Interviewer: Which surface of the target does this minibinder cover?

Designer: A mostly helical face of ribonuclease VapC from a Desantisbacteria bacterium, where hydrophobic side chains lie among charged, largely acidic ones. The binder, 80 residues long, lays two helices across it. All structures and binding outcomes here are computed, not measured.

Interviewer: The target sequence is: MIVLDTSVIIKWFIEEENTPLAVEFQDVHIKGKEKIVVPELLFYEVVNVLATKTTLAQTEAKEAIDFLFGLELETHSLGFEEFILSLKFSYQYKVTVYDAAYLALAKMLGCKFVTADKKFFEKVKELKNVECLGKN

The starting binder is: QSSSSFLDDIFDFLLDILDYLLDIINDIFESAMDRVRASAKGPDDEEAQRQLRRLRREQDYFRLIFLAARRAIERAQAAQ

In silico complex, binder last:
Amino acid sequence: MIVLDTSVIIKWFIEEENTPLAVEFQDVHIKGKEKIVVPELLFYEVVNVLATKTTLAQTEAKEAIDFLFGLELETHSLGFEEFILSLKFSYQYKVTVYDAAYLALAKMLGCKFVTADKKFFEKVKELKNVECLGKN
Amino acid sequence: QSSSSFLDDIFDFLLDILDYLLDIINDIFESAMDRVRASAKGPDDEEAQRQLRRLRREQDYFRLIFLAARRAIERAQAAQ
């Protein structure tokens, strides 16, 4: 299992730095070699980025959303424990609860978390299970 | 169930073939995208960006086909 955040997954739909690395997660997921796990929050964030932060036409954004759902990612609804852990990480690392939710999910599942947000990574890199896309 | 063990070996072989074919399809698309990147006039070349998105959408269609095929094989294995 591996948790990816919006900074990684948006690279599937917007050709930018490290897009080839980001799309490799799709292939290991399709091959059954690694399960991609996300909180429901991911879908809100991706749809919002496509709608408000890109120049994509609505039909192009819909195609991206169709593909994202077609991959059948393992999706978690966060409960009380995940929210309390997210709050703890938010205070400890001075990050938003939205960013901390991915950390909390990865922690609760005992799995790796990959982000492409370098500023966020620098705040949480002391955690052994956090990786930054494009960094070894 | 020895016959189910033999069928599991066949299904595992089919899954390996699917993975290999997906790798070939991905190499074809990535090579095509690399050619578009090499001919682009810069990072703000909108035509190159449209071509890259189109190639990615076509590649994504194949990805969904391969995922569906894998799911079907896995379901057949579980049903034995």

With asparagine in place of the binder's Asp60, is binding better, worse or the same?

Designer: Better, the predictions say. Both side chains sit on the second helix and rest against target Phe67. Since that contact persists, the likely benefit is removing a negative charge beside a hydrophobic ring on an acidic surface. This candidate becomes the working design.

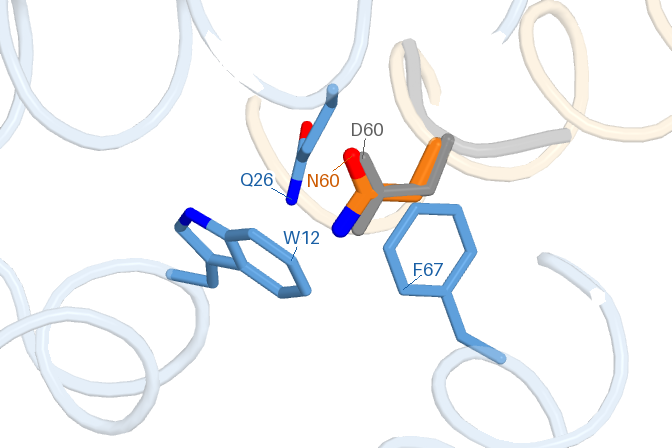
Asparagine (orange) in place of binder Asp60 (gray), with target Trp12, Gln26 and Phe67 in blue. Here and below, any dashes link polar atoms that lie close in one sampled model; the text goes by what most predictions agree on, which may be fewer bonds.

Interviewer: Does affinity improve with valine in place of Arg56, methionine in place of Arg63, glutamine in place of Leu64 and asparagine in place of Arg71?

Designer: No, predicted affinity is far poorer, so the working design stays. The arginines form salt bridges with target Glu15, Asp27 and Glu72, and the leucine covers the patch around target Phe67. This candidate cannot be placed reliably on the target, so its contacts are unknown. Losing charge pairing and hydrophobic cover together is a plausible cause.

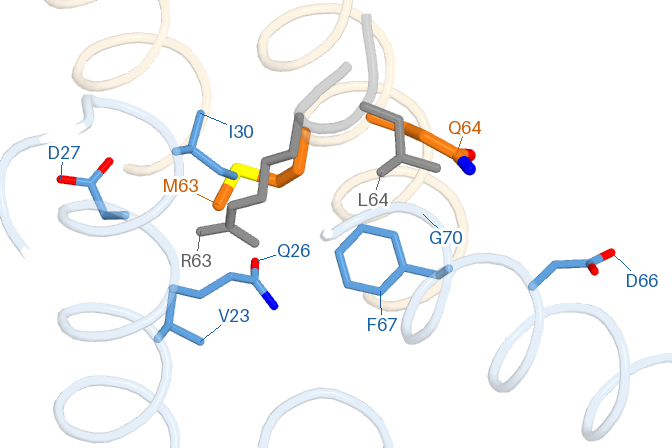
Methionine in place of binder Arg63 and glutamine in place of Leu64, with target Gln26, Asp27, Ile30 and Phe67.

Interviewer: What happens to affinity with lysine in place of Leu15, alanine in place of binder Asp27, lysine in place of Arg63 and phenylalanine in place of Leu67?

Designer: It is predicted to rise, and all four swaps join the working design. Binder Leu67 reaches target Ile30 and Leu71, while the larger ring also meets target His29, Gly70 and Glu72. Binder Lys63 keeps arginine's hydrogen bond to target Gln26 and salt bridge to target Asp27. Positions 15 and 27, on the first helix, make no lasting contact before or after.

Elsewhere, binder Leu22 leaves target Lys31, and binder Arg70 loses its hydrogen bond to the backbone of target Ile30. The ring's broader coverage may explain the gain, but no swap is isolated.

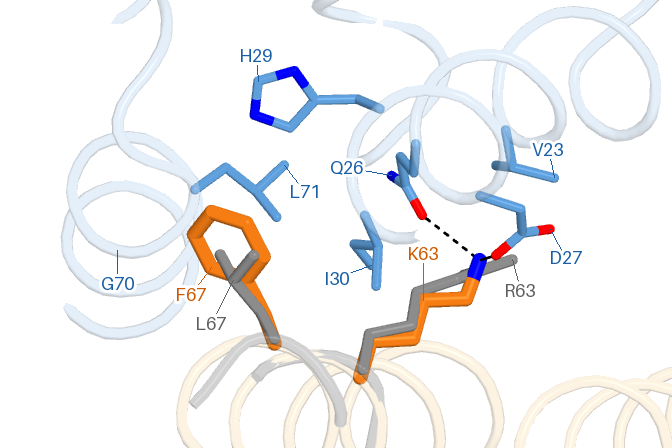
Lysine in place of binder Arg63 and phenylalanine in place of Leu67, with target Gln26, Asp27, His29, Ile30 and Leu71.

Interviewer: Up, down or flat: binding with methionine in place of Arg57?

Designer: Flat, as modelled, and the swap is not kept. Salt bridges to target Glu60 and Glu63 give way to packing against the same residues, and binder Leu64 gains contact with target Leu71. Exposed salt bridges often contribute little, so packing may compensate.

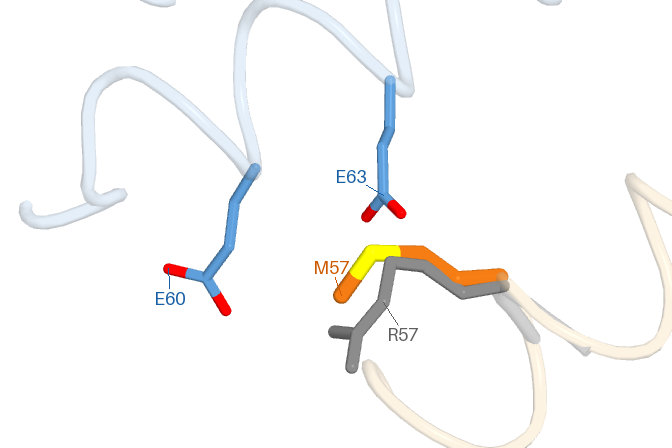
Methionine in place of binder Arg57, with target Glu60 and Glu63.

Interviewer: Does valine in place of Ile73 make a better or a worse binder?

Designer: Neither; it is expected to stay comparable. This second-helix position has no steady contact with the target either way, so trimming a methyl group probably goes unnoticed. Isoleucine stays.

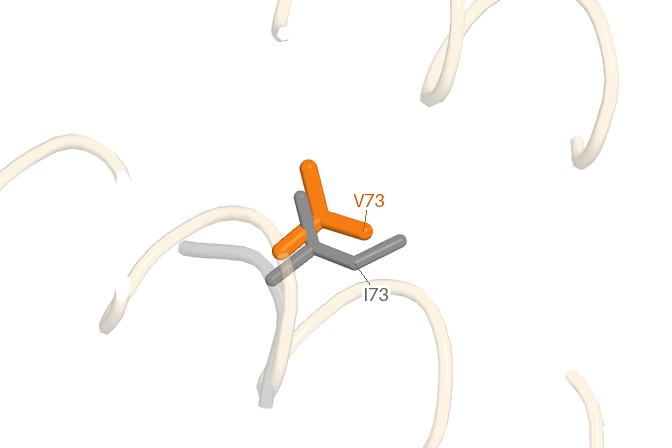
Valine in place of binder Ile73, with no target residue near enough to draw.

Interviewer: Tell me whether binding changes with asparagine in place of Leu22, tyrosine in place of Gln49, isoleucine in place of Leu52 and histidine in place of Arg56.

Designer: It seems to: predicted binding weakens, and the candidate is dropped. Binder Arg56 pairs with target Glu15 and lies against target Val23, whereas the shorter, mostly neutral histidine only grazes target Trp12. Binder positions 49 and 52 also lose touch with that glutamate, and asparagine at 22 merely brushes target Asp27 and Ile30, where leucine packs against the latter.

Binder Arg53 gains a salt bridge to target Glu60, but the losses around target Glu15 and Ile30 probably outweigh it.

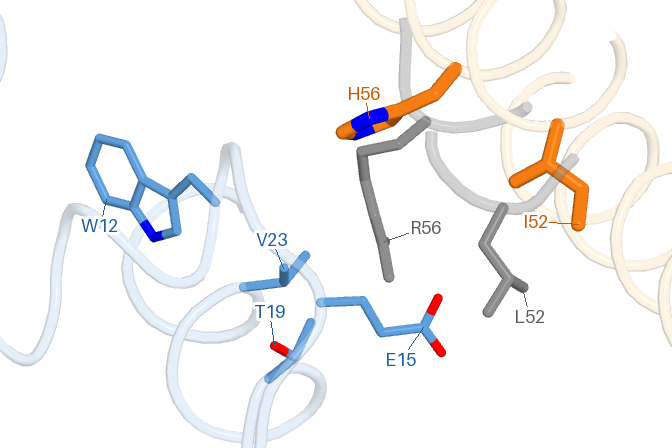
Histidine in place of binder Arg56 and isoleucine in place of Leu52, with target Trp12, Glu15, Thr19 and Val23.

Interviewer: Is leucine in place of Arg71 better, worse or the same?

Designer: About the same, by prediction, so arginine remains. Its packing and salt bridge with target Glu72 shrink to a glancing touch, suggesting that this pairing contributes little.

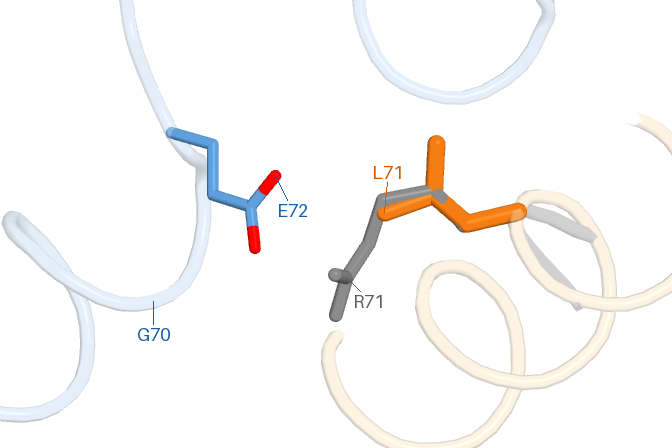
Leucine in place of binder Arg71, with target Gly70 and Glu72.

Interviewer: Is affinity better with serine in place of Gln1, lysine in place of Gln49, methionine in place of Arg57 and glycine in place of Tyr61?

Designer: No, computed affinity is about equal, and none is carried forward. Methionine trades arginine's salt bridges for packing against target Glu63, and binder Leu64 again picks up target Leu71. Binder positions 1 and 61 have no stable partner on the target either way, and 49 gives up only a faint contact with target Glu15. Glycine can destabilize a helix, but no net cost shows here.

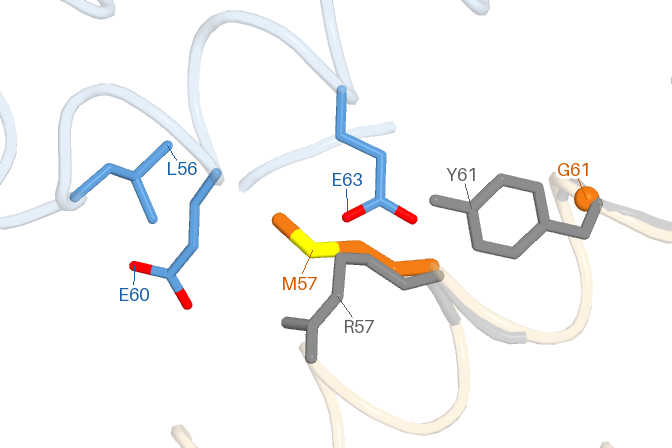
Methionine in place of binder Arg57 and glycine in place of Tyr61, with target Leu56, Glu60 and Glu63.

Interviewer: What does valine in place of Ile25 do to affinity?

Designer: It leaves predicted affinity about where it is. Neither side chain engages the target from this first-helix position, which probably explains the indifference. The working design keeps isoleucine.

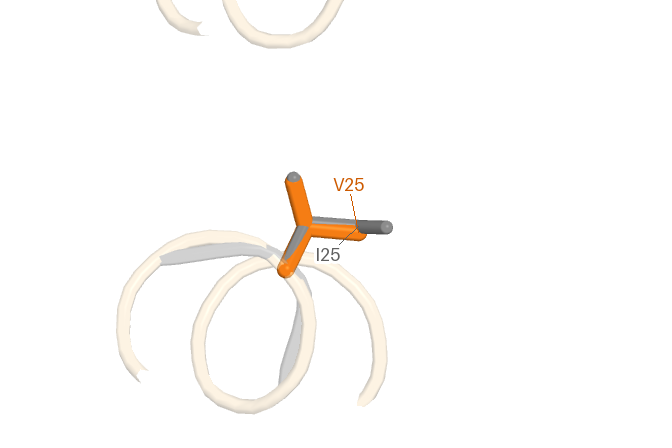
Valine in place of binder Ile25, with no target residue close enough to show.

Interviewer: Up, down or flat with leucine in place of Lys15, aspartate in place of Asn60, arginine in place of Lys63 and leucine in place of binder Phe67?

Designer: Far down in the predictions, so the working design stands. This restores the starting binder except for Ala27, which apparently cannot sustain the gains alone. Leucine loses the ring's reach to target His29, Gly70 and Glu72, and a negative charge returns beside target Phe67. Arginine keeps lysine's polar partners, and binder position 15 stays out of contact.

Binder Leu22 regains target Lys31 and binder Arg53 pairs with target Glu60, a reminder that added contacts need not mean a better design.

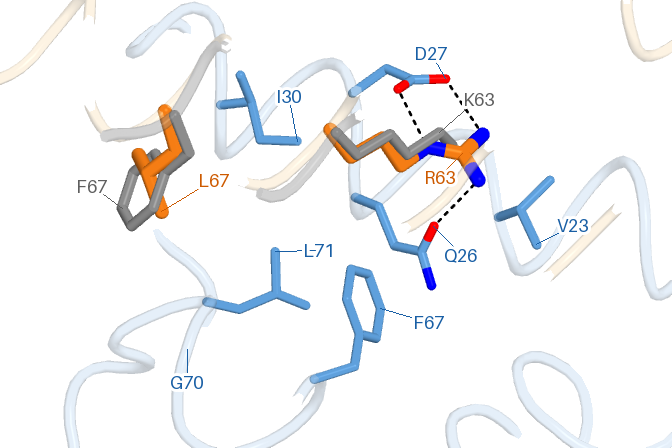
Arginine in place of binder Lys63 and leucine in place of binder Phe67, with target Gln26, Asp27, Ile30, Phe67 and Leu71.

Interviewer: Does tyrosine in place of each of the binder's Asn26, Arg57, Leu64 and Phe67 make it better or worse?

Designer: A far worse binder, as computed, and it is set aside. Binder position 26 loses its hydrogen bond to target Asp27 and only skims the surface. Position 57 exchanges its salt bridges for packing against target Glu63, while 64 keeps its partners.

Binder Tyr67 hydrogen-bonds to target Glu72 and the backbone of target Leu71, but leaves target His29 and Gly70. Those bonds may not repay the cost of stripping water from a hydroxyl, though any of the tyrosines could contribute.

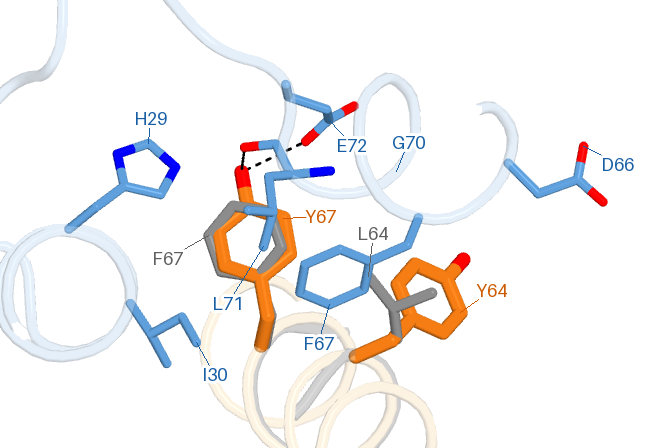
Tyrosine in place of binder Phe67 and Leu64, with target His29, Ile30, Phe67, Gly70, Leu71 and Glu72.

Interviewer: Tell me whether lysine in place of Arg71 affects binding.

Designer: It doesn't appear to in the predictions. Lysine preserves the salt bridge to target Glu72 without arginine's packing. As with leucine, the position looks tolerant, and arginine stays.

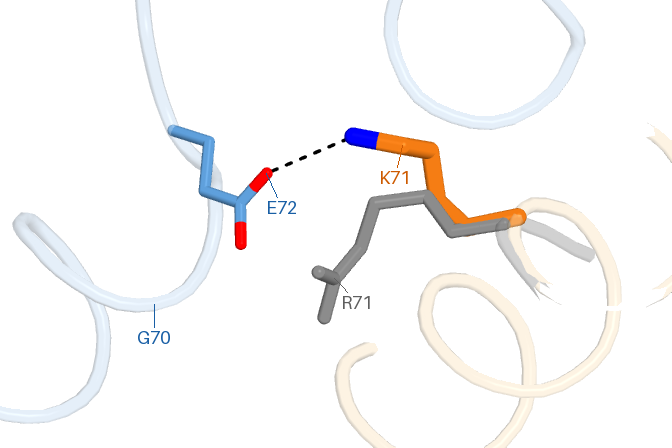
Lysine in place of binder Arg71, with target Gly70 and Glu72.

Interviewer: Is lysine in place of Gln49, by itself, better, worse or the same?

Designer: The same, as modelled, so it is not adopted. Glutamine only brushes target Glu15, and lysine forms no lasting contact despite its complementary charge. A nearby opposite charge does not guarantee a salt bridge.

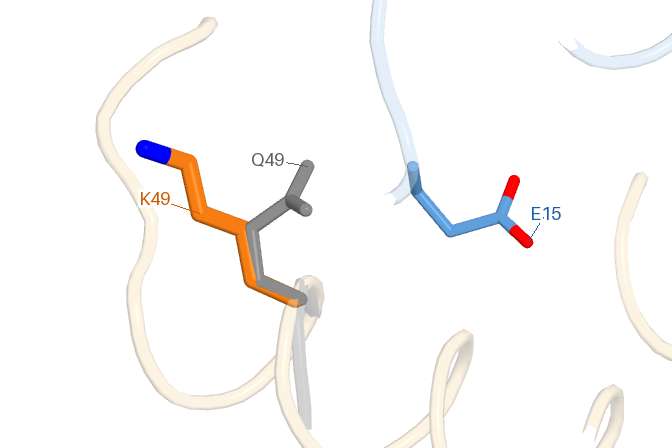
Lysine in place of binder Gln49, with target Glu15.

Interviewer: Does asparagine in place of Gln49 give better affinity?

Designer: No, expected affinity is about equal, and glutamine remains. The shorter amide loses the slight touch on target Glu15, which seems dispensable.

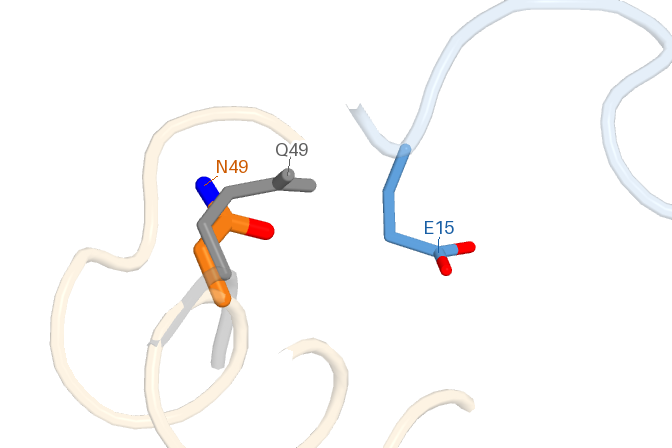
Asparagine in place of binder Gln49, with target Glu15.

Interviewer: What happens to affinity with isoleucine in place of Glu30, alanine in place of Leu52, valine in place of Leu64 and proline in place of binder Phe67?

Designer: Predicted affinity falls sharply, and nothing is kept. Proline retains only target Ile30 and Leu71, valine holds target Phe67 but loses Gly70, and alanine scarcely reaches target Glu15. Isoleucine gives up a light contact with target Val23. Binder Arg53 and Arg56 also come away from target Leu56 and Val23, respectively.

Smaller side chains probably thin the interface, and proline, lacking a backbone amide hydrogen, may distort the second helix.

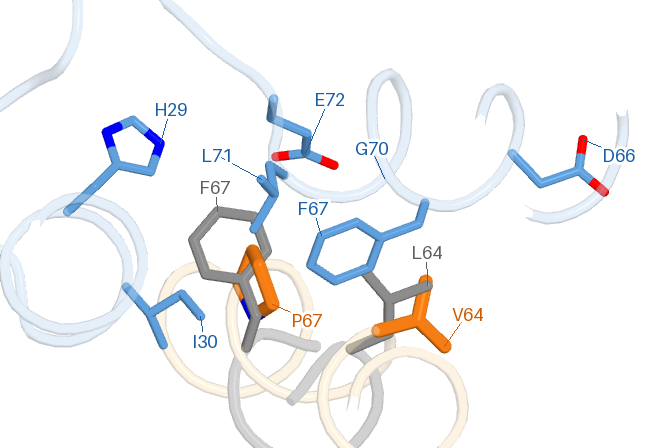
Proline in place of binder Phe67 and valine in place of Leu64, with target His29, Ile30, Phe67, Gly70 and Leu71.

Interviewer: Up, down or flat: binding with glutamine in place of Asn60?

Designer: Flat, by prediction, so asparagine stays. Glutamine still meets target Phe67, and adds target Phe13 and a hydrogen bond to the backbone of target Trp12. Binder Lys63 gains packing with target Gln26, while binder Leu22 loses target Ile30. With the amides comparable and aspartate poorer, neutrality seems to matter more than length.

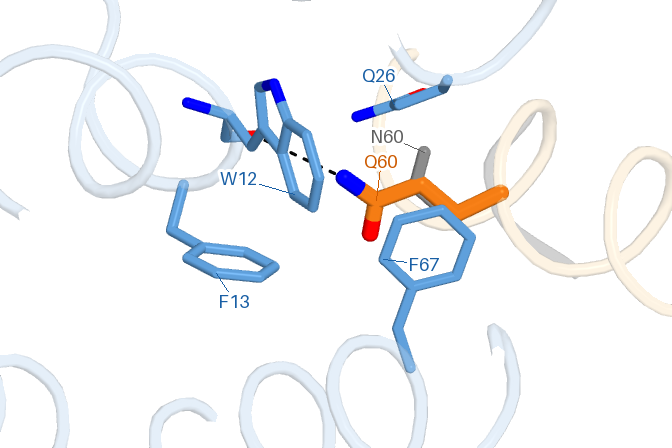
Glutamine in place of binder Asn60, with target Trp12, Phe13, Gln26 and Phe67.

Interviewer: Which design comes out best overall?

Designer: The third candidate, predicted to bind far better than the start, with a confidently modelled interface. It carries Lys15, Ala27, Asn60, Lys63 and Phe67.

Its sequence is: QSSSSFLDDIFDFLKDILDYLLDIINAIFESAMDRVRASAKGPDDEEAQRQLRRLRREQNYFKLIFFAARRAIERAQAAQ

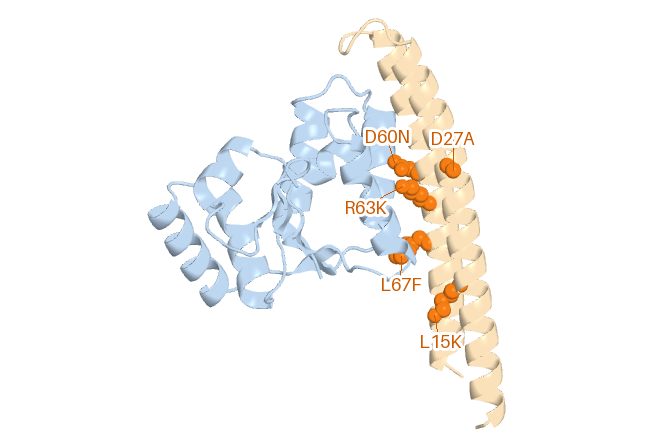
The whole final complex, with the target pale blue, the binder pale orange and side chains that differ from the start as orange spheres.

Interviewer: What does this target want from a binder?

Designer: The predictions favor a second helix that covers target Ile30, Phe67, Gly70 and Leu71, using leucine at binder position 64, phenylalanine at 67 and a neutral amide at 60. Only the benefit at 60 is shown by a single swap.

Around that core, the favored design pairs binder Lys63 with target Gln26 and Asp27, and sets binder Arg56 and Leu52 against target Glu15. From the first helix, binder Leu22 meets target Ile30 and binder Asn26 hydrogen-bonds to target Asp27. Binder positions 25, 49, 57, 71 and 73 tolerate the individual swaps tried.

The predictions disfavor aspartate at binder position 60, along with combinations that strip the contacts around target Glu15, shrink the hydrophobic side chains, crowd the interface with tyrosines or put proline in the second helix.